An antibody Fv against the small, acid-soluble spore protein Tlp

The starting design is an antibody Fv that lies across the helices of Tlp, a small, acid-soluble spore protein from Bacillota, touching it mainly through the light chain. Nothing here is measured: structures and outcomes alike are computed.

Target: MTKTDNEADYKAHLQEHMDNTVANLKEAEDYLEKHAGELTAAKKHLIEDQNDRRKESIKGFTLGKNS

Starting design: VH: QVQLQQSGPRLVRPSQTLSLTCAISGDSISSSRSAWSWIRQSPSRGLEWLGRTYYKSSWSNDYAVSVKSRITVNPDTSRNQFTLQLNSVTPEDTALYYCARLLYTNGPFDIWGQGTLVTVSS VL: QSALTQPASVSGSPGQSITISCTGTSSDIGKVIDRSWYQQHPDKAPKVLLYETRMRPSGVSSRFSGSKSGNTASLTISGLQAEDQADYHCSSYEDENTEVFGGGTKLTVL

This is the structural model for those sequences.
């Protein structure tokens, strides 16, 4: 193992993590769009809170990558 | 590096109280993101979540319905640890008890203690 | 009885891919509620493999992946290795403030 291999593995893992966060966000947003009227207020807030954390994570990743 | 270290007696008599302690290093029990949980494991029931304590503006607890009448989970901020008390135990409470950190609401149990096998027997 | 149903056992040969299922009770809400997956070797504490259905922590092999379709989450292990022989547990948020584990799956590597 070299430092370069560890750094590349870390960056690949970080990109995978972000791709999966985006996939989770899209899946949850699609569900809310389709089923919002069938959810209790508590369940809707739970999903929205999770999605807010996902959006914050995506924003931080995008700003770090582009700068 | 966060670690959880368990302690407490391994043999408890029926009708008595089971008490276990989980000491936290590398993190604060008062972290508003995380919850501090007890989970037990037996061959017949597998992994079973028992309850948790956490700080959000004030201290709160959530307990599994199956044990809600008998369980207390208490933080000790001065020692950075939390305890399990399970009252009126029976042989069905014999299990391997774990403490674990729930990293954030609806997140993973990402750090586990080493486990304590507690036998409830006469 | 657990609200999350897993097969009691699965088996596979080295190099194969296997999938372990985790099915919630009948509810549309179960389709959005995420699952976490834990690996447990004999005499060891469980170790998180995946959380929020498909998120893989640093240090967990990329051979482990997760997905969900309807009420069923799936853990897929590709390139099966002898050290993958272990118990696998899924968990989910059951209520606003409670957690639940599936019954567990024993994976045997032939």
């Amino acid at each position: 193992m070299t430092k370069t291999d560890n750094e590349a593995d870390y960056k690949a893992h970080l990109q995978e993590h972000m791709d999966n966060t985006v996939a989770n966000l899209k899946e949850a947003e699609d569900y809310l769009e389709k089923h919002a009227g069938e959810l209790t207020a508590a369940k809707k807030h739970l999903i929205e809170d999770q999605n807010d954390r996902r959006k914050e994570s995506i924003k931080g990743f995008t700003l770090g990558k582009n700068s | 590096q966060v670690q959880l270290q368990q302690s407490g007696p391994r043999l408890v008599r029926p009708s008595q109280t089971l008490s276990l302690t989980c000491a936290i290093s590398g993190d604060s029990i008062s972290s508003s993101r995380s919850a501090w949980s007890w989970i037990r494991q037996s061959p017949s029931r597998g992994l079973e979540w028992l309850g948790r304590t956490y700080y959000k503006s004030s201290w709160s607890n959530d307990y599994a319905v199956s044990v809600k009448s008998r369980i207390t989970v208490n933080p000790d901020t001065s020692r950075n640890q939390f305890t399990l008390q399970l009252n009126s135990v029976t042989p069905e409470d014999t299990a391997l008890y774990y403490c674990a950190r729930l990293l954030y609401t609806n997140g993973p149990f990402d750090i586990w203690g080493q486990g304590t096998l507690v036998t409830v027997s006469s | 009885q657990s609200a999350l149903t897993q097969p009691a056992s699965v088996s596979g040969s080295p190099g194969q891919s296997i999938t372990i299922s985790c099915t919630g009770t009948s509810s549309d809400i179960g389709k959005v509620i995420d699952r976490s997956w834990y690996q447990q070797h004999p005499d060891k504490a469980p170790k998180v493999l995946l959380y929020e259905t498909r998120m893989r922590p640093s240090g967990v092999s990329s051979r482990f992946s997760g997905s969900k379709s309807g009420n069923t989450a799936s853990l897929t292990i590709s390139g099966l290795q002898a050290e993958d022989q272990a118990d696998y547990h899924c968990s989910s948020y059951e209520d606003e403030n409670t957690e639940v584990f599936g019954g567990g799956t024993k994976l045997t590597v032939l």

Binder residues carry H: or L: for the heavy or light chain, target residues have no prefix, and numbering is sequential along each chain. CDR-L1 rests on Tyr31, Lys43 and Ile47, while CDR-L2 follows the helix from His13 to Glu27. L:Asp34 and L:Glu52 both pair with Arg54, and CDR-H3 reaches Arg53. Each mutant is compared with the parent sequence, the best design so far, and replaces it only if predicted to be better.

We begin with L:Gly30Trp + L:Glu96Thr. The glycine in CDR-L1 has no regular partner, and the glutamate in CDR-L3 grazes Ala42. The predicted takeaway is that binding deteriorates. No reliable pose emerges, and these sparse contacts don't explain why.

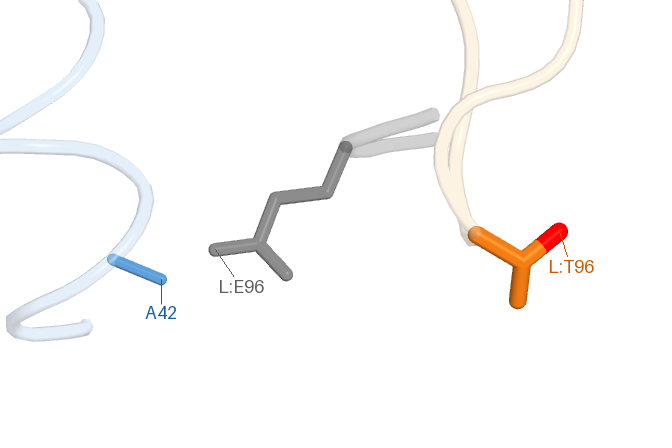
L:Glu96Thr near Ala42, with the old side chain gray, the new one orange and the target blue. Each close-up shows one of several predicted models, with close polar atoms joined by dashes; the description keeps to bonds found in a majority of the models.

In L:Asp28Tyr + L:Arg56Ala + L:Glu96Asp, the original aspartate makes a backbone hydrogen bond with Tyr31, the arginine makes one with His13 and pairs with Glu16, and the glutamate skims Ala42. With all three present, the hold is expected to loosen. The pose is uncertain, and losing the Glu16 salt bridge may contribute.

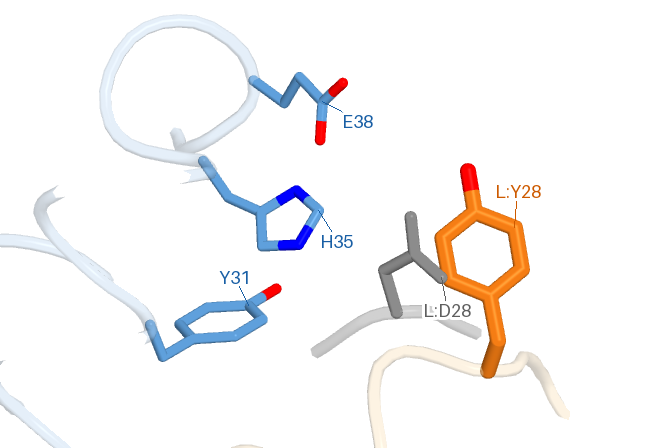
L:Asp28Tyr with Tyr31, His35 and Glu38.

L:Glu96Leu changes only the glutamate beside Ala42. Swap it in and we get a weaker predicted binder, with no settled pose. So light a contact cannot account for that; perhaps leucine suits the loop poorly.

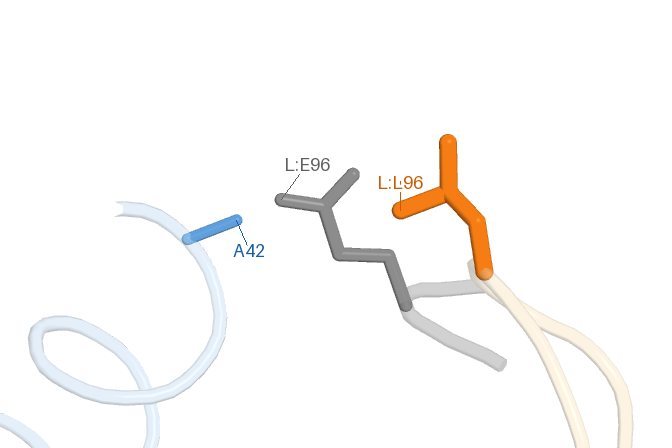
L:Glu96Leu beside Ala42.

L:Ile33Leu + L:Arg56Phe replaces an isoleucine without steady contacts and the CDR-L2 arginine at His13 and Glu16. This yields a binder predicted to grip about as firmly as the parent sequence, which stays. The pose shifts, putting the leucine against Leu46 and the phenylalanine against His13. New packing plausibly offsets the lost polar bonds.

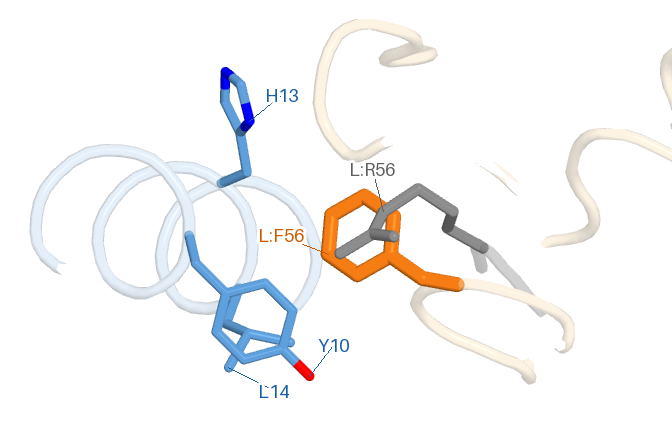
L:Arg56Phe with Tyr10, His13 and Leu14.

L:Asp28Asn + L:Tyr51Phe alters the aspartate bonded to Tyr31, close to the like-charged Glu38, and a framework tyrosine brushing His17. With these mutations, the modelled grip is worse. There is no dependable pose, and any relief of charge repulsion is apparently not enough.

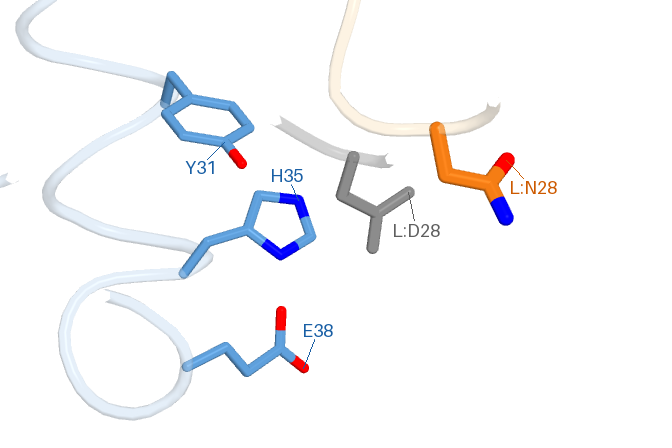
L:Asp28Asn with Tyr31, His35 and Glu38.

H:Thr105Tyr + L:Asp34Ala changes the CDR-H3 threonine that has a backbone hydrogen bond with Arg53 and the CDR-L1 aspartate paired with Arg54. The predicted effect is to strengthen binding, and both enter the parent sequence. The tyrosine lies against Arg53 and Glu56, while L:Ala34 and L:Val32 gain backbone hydrogen bonds with Gln50. Arg54 still has L:Glu52, so its second acidic partner may be dispensable, though neither mutation can be credited alone.

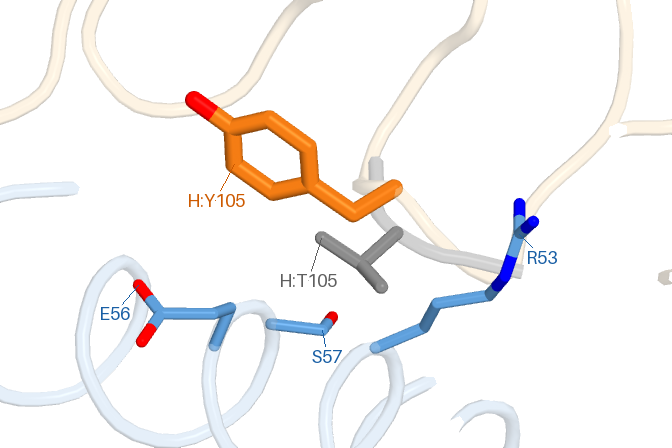
H:Thr105Tyr with Arg53, Glu56 and Ser57.

Next is L:Met55Asn + L:Tyr93Leu. The CDR-L2 methionine now rests on Glu16 and Asn20, and the CDR-L3 tyrosine on Gln50 and Arg53. The prediction is that binding deteriorates sharply. Without a trustworthy pose, the cause is unclear.

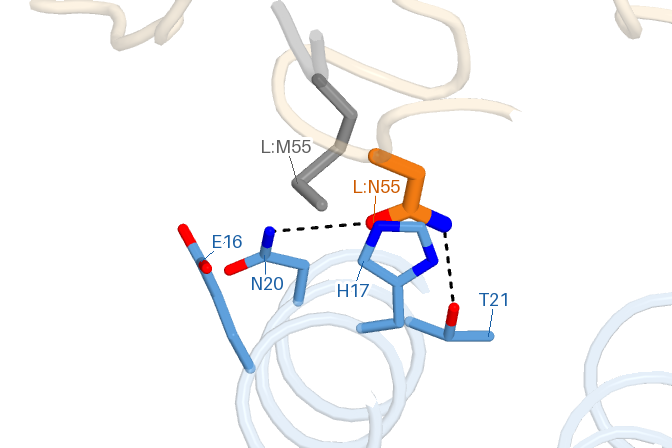
L:Met55Asn with Glu16, His17, Asn20 and Thr21.

H:Arg33Asn + H:Ser34Arg + L:Ile33Thr involves a CDR-H1 arginine grazing Tyr10, Leu14 and Lys65, a serine without steady contacts, and an isoleucine now against Leu46 and Ile47. With these in place, the hold is expected to loosen greatly. No pose is convincing; a polar threonine may suit that hydrophobic patch poorly, but the heavy-chain mutations could also matter.

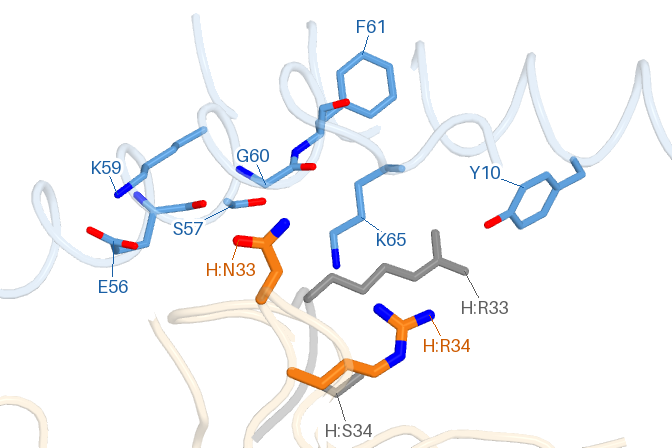
H:Arg33Asn + H:Ser34Arg with Tyr10, Glu56, Phe61 and Lys65.

H:Asn106Asp changes a CDR-H3 residue that hydrogen-bonds to Thr21 and Ser57 and leans on Arg53 and Arg54. Swap it in and the predicted binder is far weaker, its placement unresolved. Despite the nearby arginines, a carboxylate may be costly to bury here, and it lacks the amide's hydrogen-bond donor.

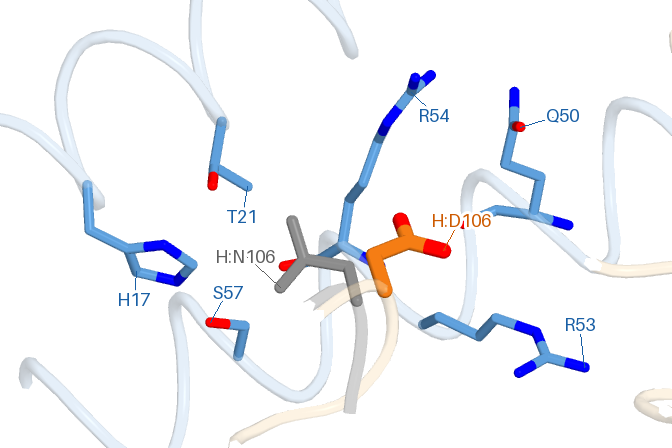
H:Asn106Asp with Thr21, Arg53, Arg54 and Ser57.

In H:Tyr104Asp + L:Asn97Tyr, the original tyrosine covers Leu14 and His17 and has a backbone hydrogen bond with Ser57; the asparagine has one with Arg53. The pair yields a binder predicted to grip less firmly. L:Tyr97 keeps its bond, but H:Asp104 scarcely reaches His17 and Ser57, suggesting that lost aromatic packing is the cost.

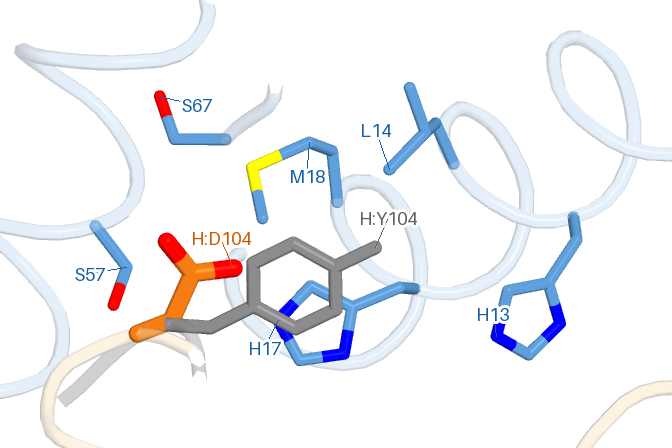
H:Tyr104Asp with Leu14, His17 and Ser57.

L:Glu52Thr replaces the CDR-L2 glutamate that bonds to Asn24 and pairs with Arg54. With it, the modelled grip is much worse, and no clear pose remains. Threonine is probably too short to span those partners, and it has no charge to offer Arg54.

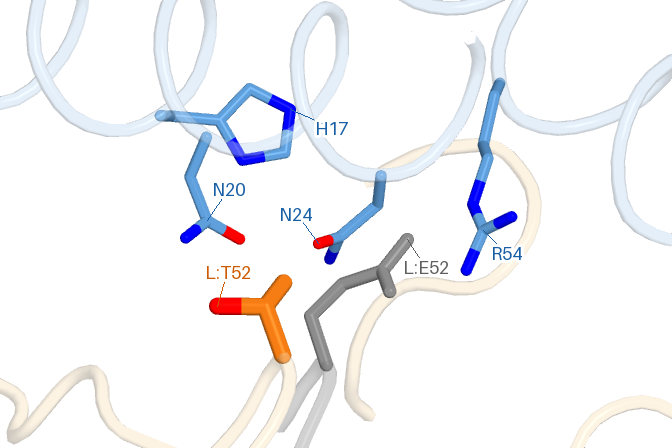
L:Glu52Thr with His17, Asn20, Asn24 and Arg54.

L:Ile29Arg changes the CDR-L1 isoleucine nestled among Tyr31, Lys43 and Ile47. Its predicted effect is to weaken binding severely. The pose is uncertain, but a long cation seems ill suited to a greasy patch beside a lysine.

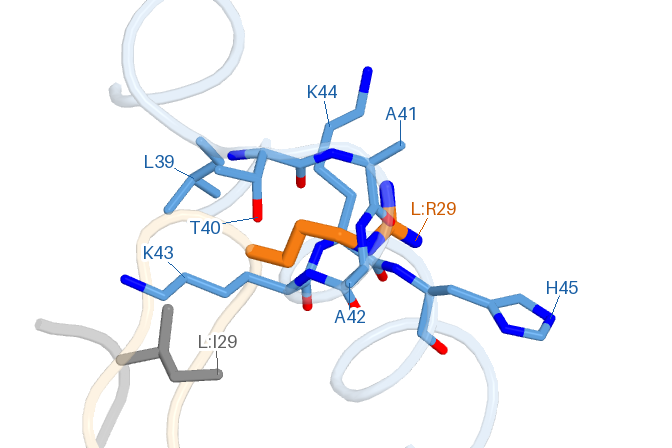
L:Ile29Arg with Leu39, Ala42 and Lys43.

L:Ala34Ser + L:Glu96Arg changes residues making backbone hydrogen bonds with Gln50 and Asp49, respectively. The computed takeaway is that binding deteriorates. The serine keeps the Gln50 bond and the arginine pairs with Asp52, while H:Tyr105 loses Glu56. These contacts don't clearly explain the decline.

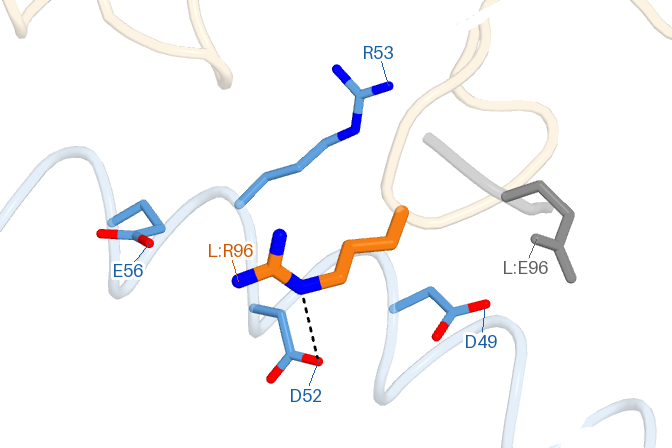
L:Glu96Arg with Asp49, Asp52, Arg53 and Glu56.

L:Ile29Leu + L:Glu96Thr revisits the isoleucine at Tyr31, Lys43 and Ile47 and the glutamate at Asp49. With both present, the hold is expected to loosen drastically. No reliable pose forms. The patch may need isoleucine's particular branching, though the glutamate mutation could share the blame.

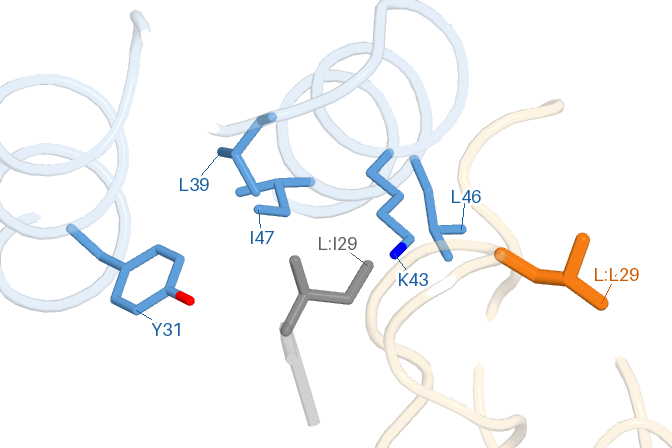
L:Ile29Leu with Tyr31, Lys43, Leu46 and Ile47.

H:Lys56Ile + H:Asn106Ser replaces the CDR-H2 lysine paired with Glu56 and the asparagine bonded to Thr21 and Ser57. Swap them in and we get a much weaker predicted binder that cannot be placed with confidence. Isoleucine cannot keep the salt bridge, and serine may fall short of the asparagine's partners.

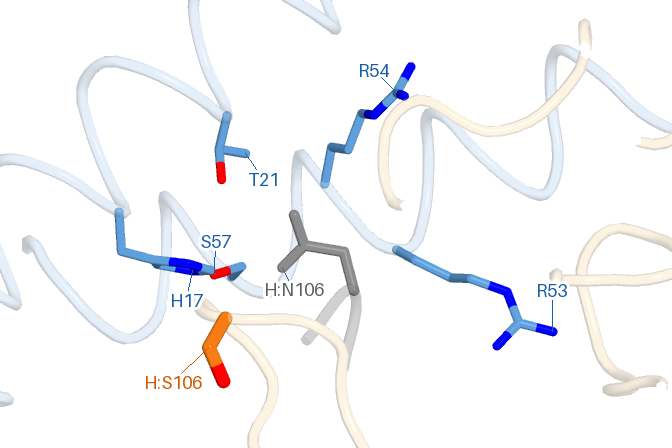
H:Asn106Ser with Thr21, Arg53, Arg54 and Ser57.

L:Lys31Ser + L:Met55Asn + L:Tyr93Leu changes a CDR-L1 lysine grazing Glu27, the methionine on Glu16 and Asn20, and the tyrosine on Gln50 and Arg53. This yields a binder predicted to grip more firmly, and all three join the parent sequence. L:Asn55 hydrogen-bonds to Asn20 and the His17 backbone, and L:Leu93 spreads over Leu46, Asp49, Gln50 and Arg53, although H:Asn106 loses its bonds to Thr21 and Ser57. The same two mutations fared far worse without L:Lys31Ser, so the serine makes the difference in this combination. It too only grazes Glu27, which suggests an indirect effect.

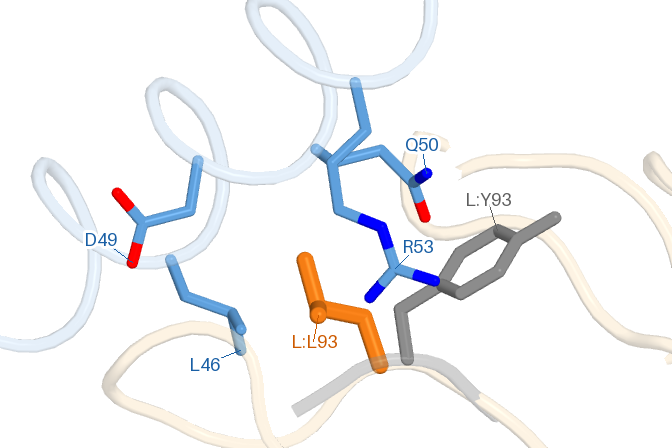
L:Tyr93Leu with Leu46, Asp49, Gln50 and Arg53.

H:Tyr105Thr puts threonine back in place of the tyrosine, which now touches Glu56 and has a backbone hydrogen bond with Arg53. The predicted effect is to strengthen binding, and the mutation is kept. The threonine sits against Ser57, Gly60 and Phe61, and H:Tyr104 gains Glu56, while L:Lys68 loses its salt bridge with Glu27. A compact residue may fit better beside Gly60 in this background; the earlier gain need not have come from the tyrosine.

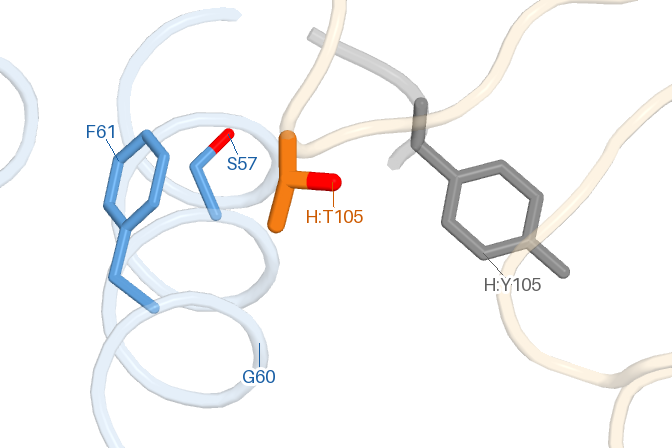
H:Tyr105Thr with Ser57, Gly60 and Phe61.

That mutant is the best overall, with a confidently modelled interface and far better predicted binding than the start. Its net mutations are L:Lys31Ser + L:Asp34Ala + L:Met55Asn + L:Tyr93Leu.

Final design: VH: QVQLQQSGPRLVRPSQTLSLTCAISGDSISSSRSAWSWIRQSPSRGLEWLGRTYYKSSWSNDYAVSVKSRITVNPDTSRNQFTLQLNSVTPEDTALYYCARLLYTNGPFDIWGQGTLVTVSS VL: QSALTQPASVSGSPGQSITISCTGTSSDIGSVIARSWYQQHPDKAPKVLLYETRNRPSGVSSRFSGSKSGNTASLTISGLQAEDQADYHCSSLEDENTEVFGGGTKLTVL

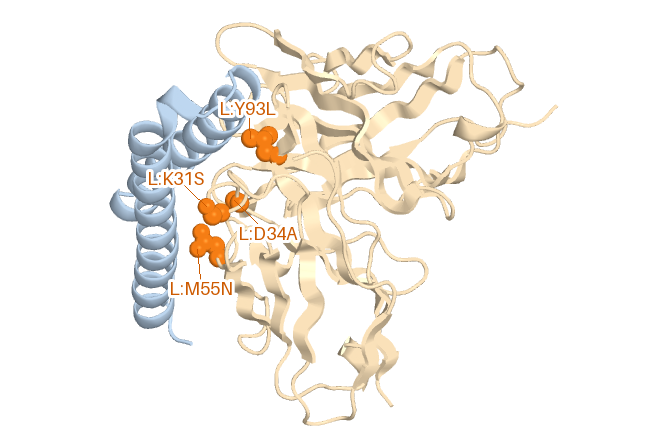
The final complex, with the target pale blue, the binder pale orange and side chains that differ from the start as orange spheres.

For this target, the predictions favor branched hydrophobic residues along Tyr31, Leu46 and Ile47, supplied by L:Ile29, L:Val32, L:Ile33 and L:Leu93, with a small L:Ala34 beside Gln50. The polar surface favors L:Glu52 spanning Asn24 and Arg54, and L:Asn55 bonding to His17 and Asn20, although the L:Asn55 and L:Leu93 pair helps only alongside L:Ser31. On the heavy chain, they favor an aromatic H:Tyr104, a compact H:Thr105, a neutral H:Asn106 and probably a positive H:Lys56 facing Glu56. They argue against arginine in place of L:Ile29, a short neutral residue in place of L:Glu52, new acids at these CDR-H3 positions, and replacing L:Glu96, which features only in mutants that fare worse.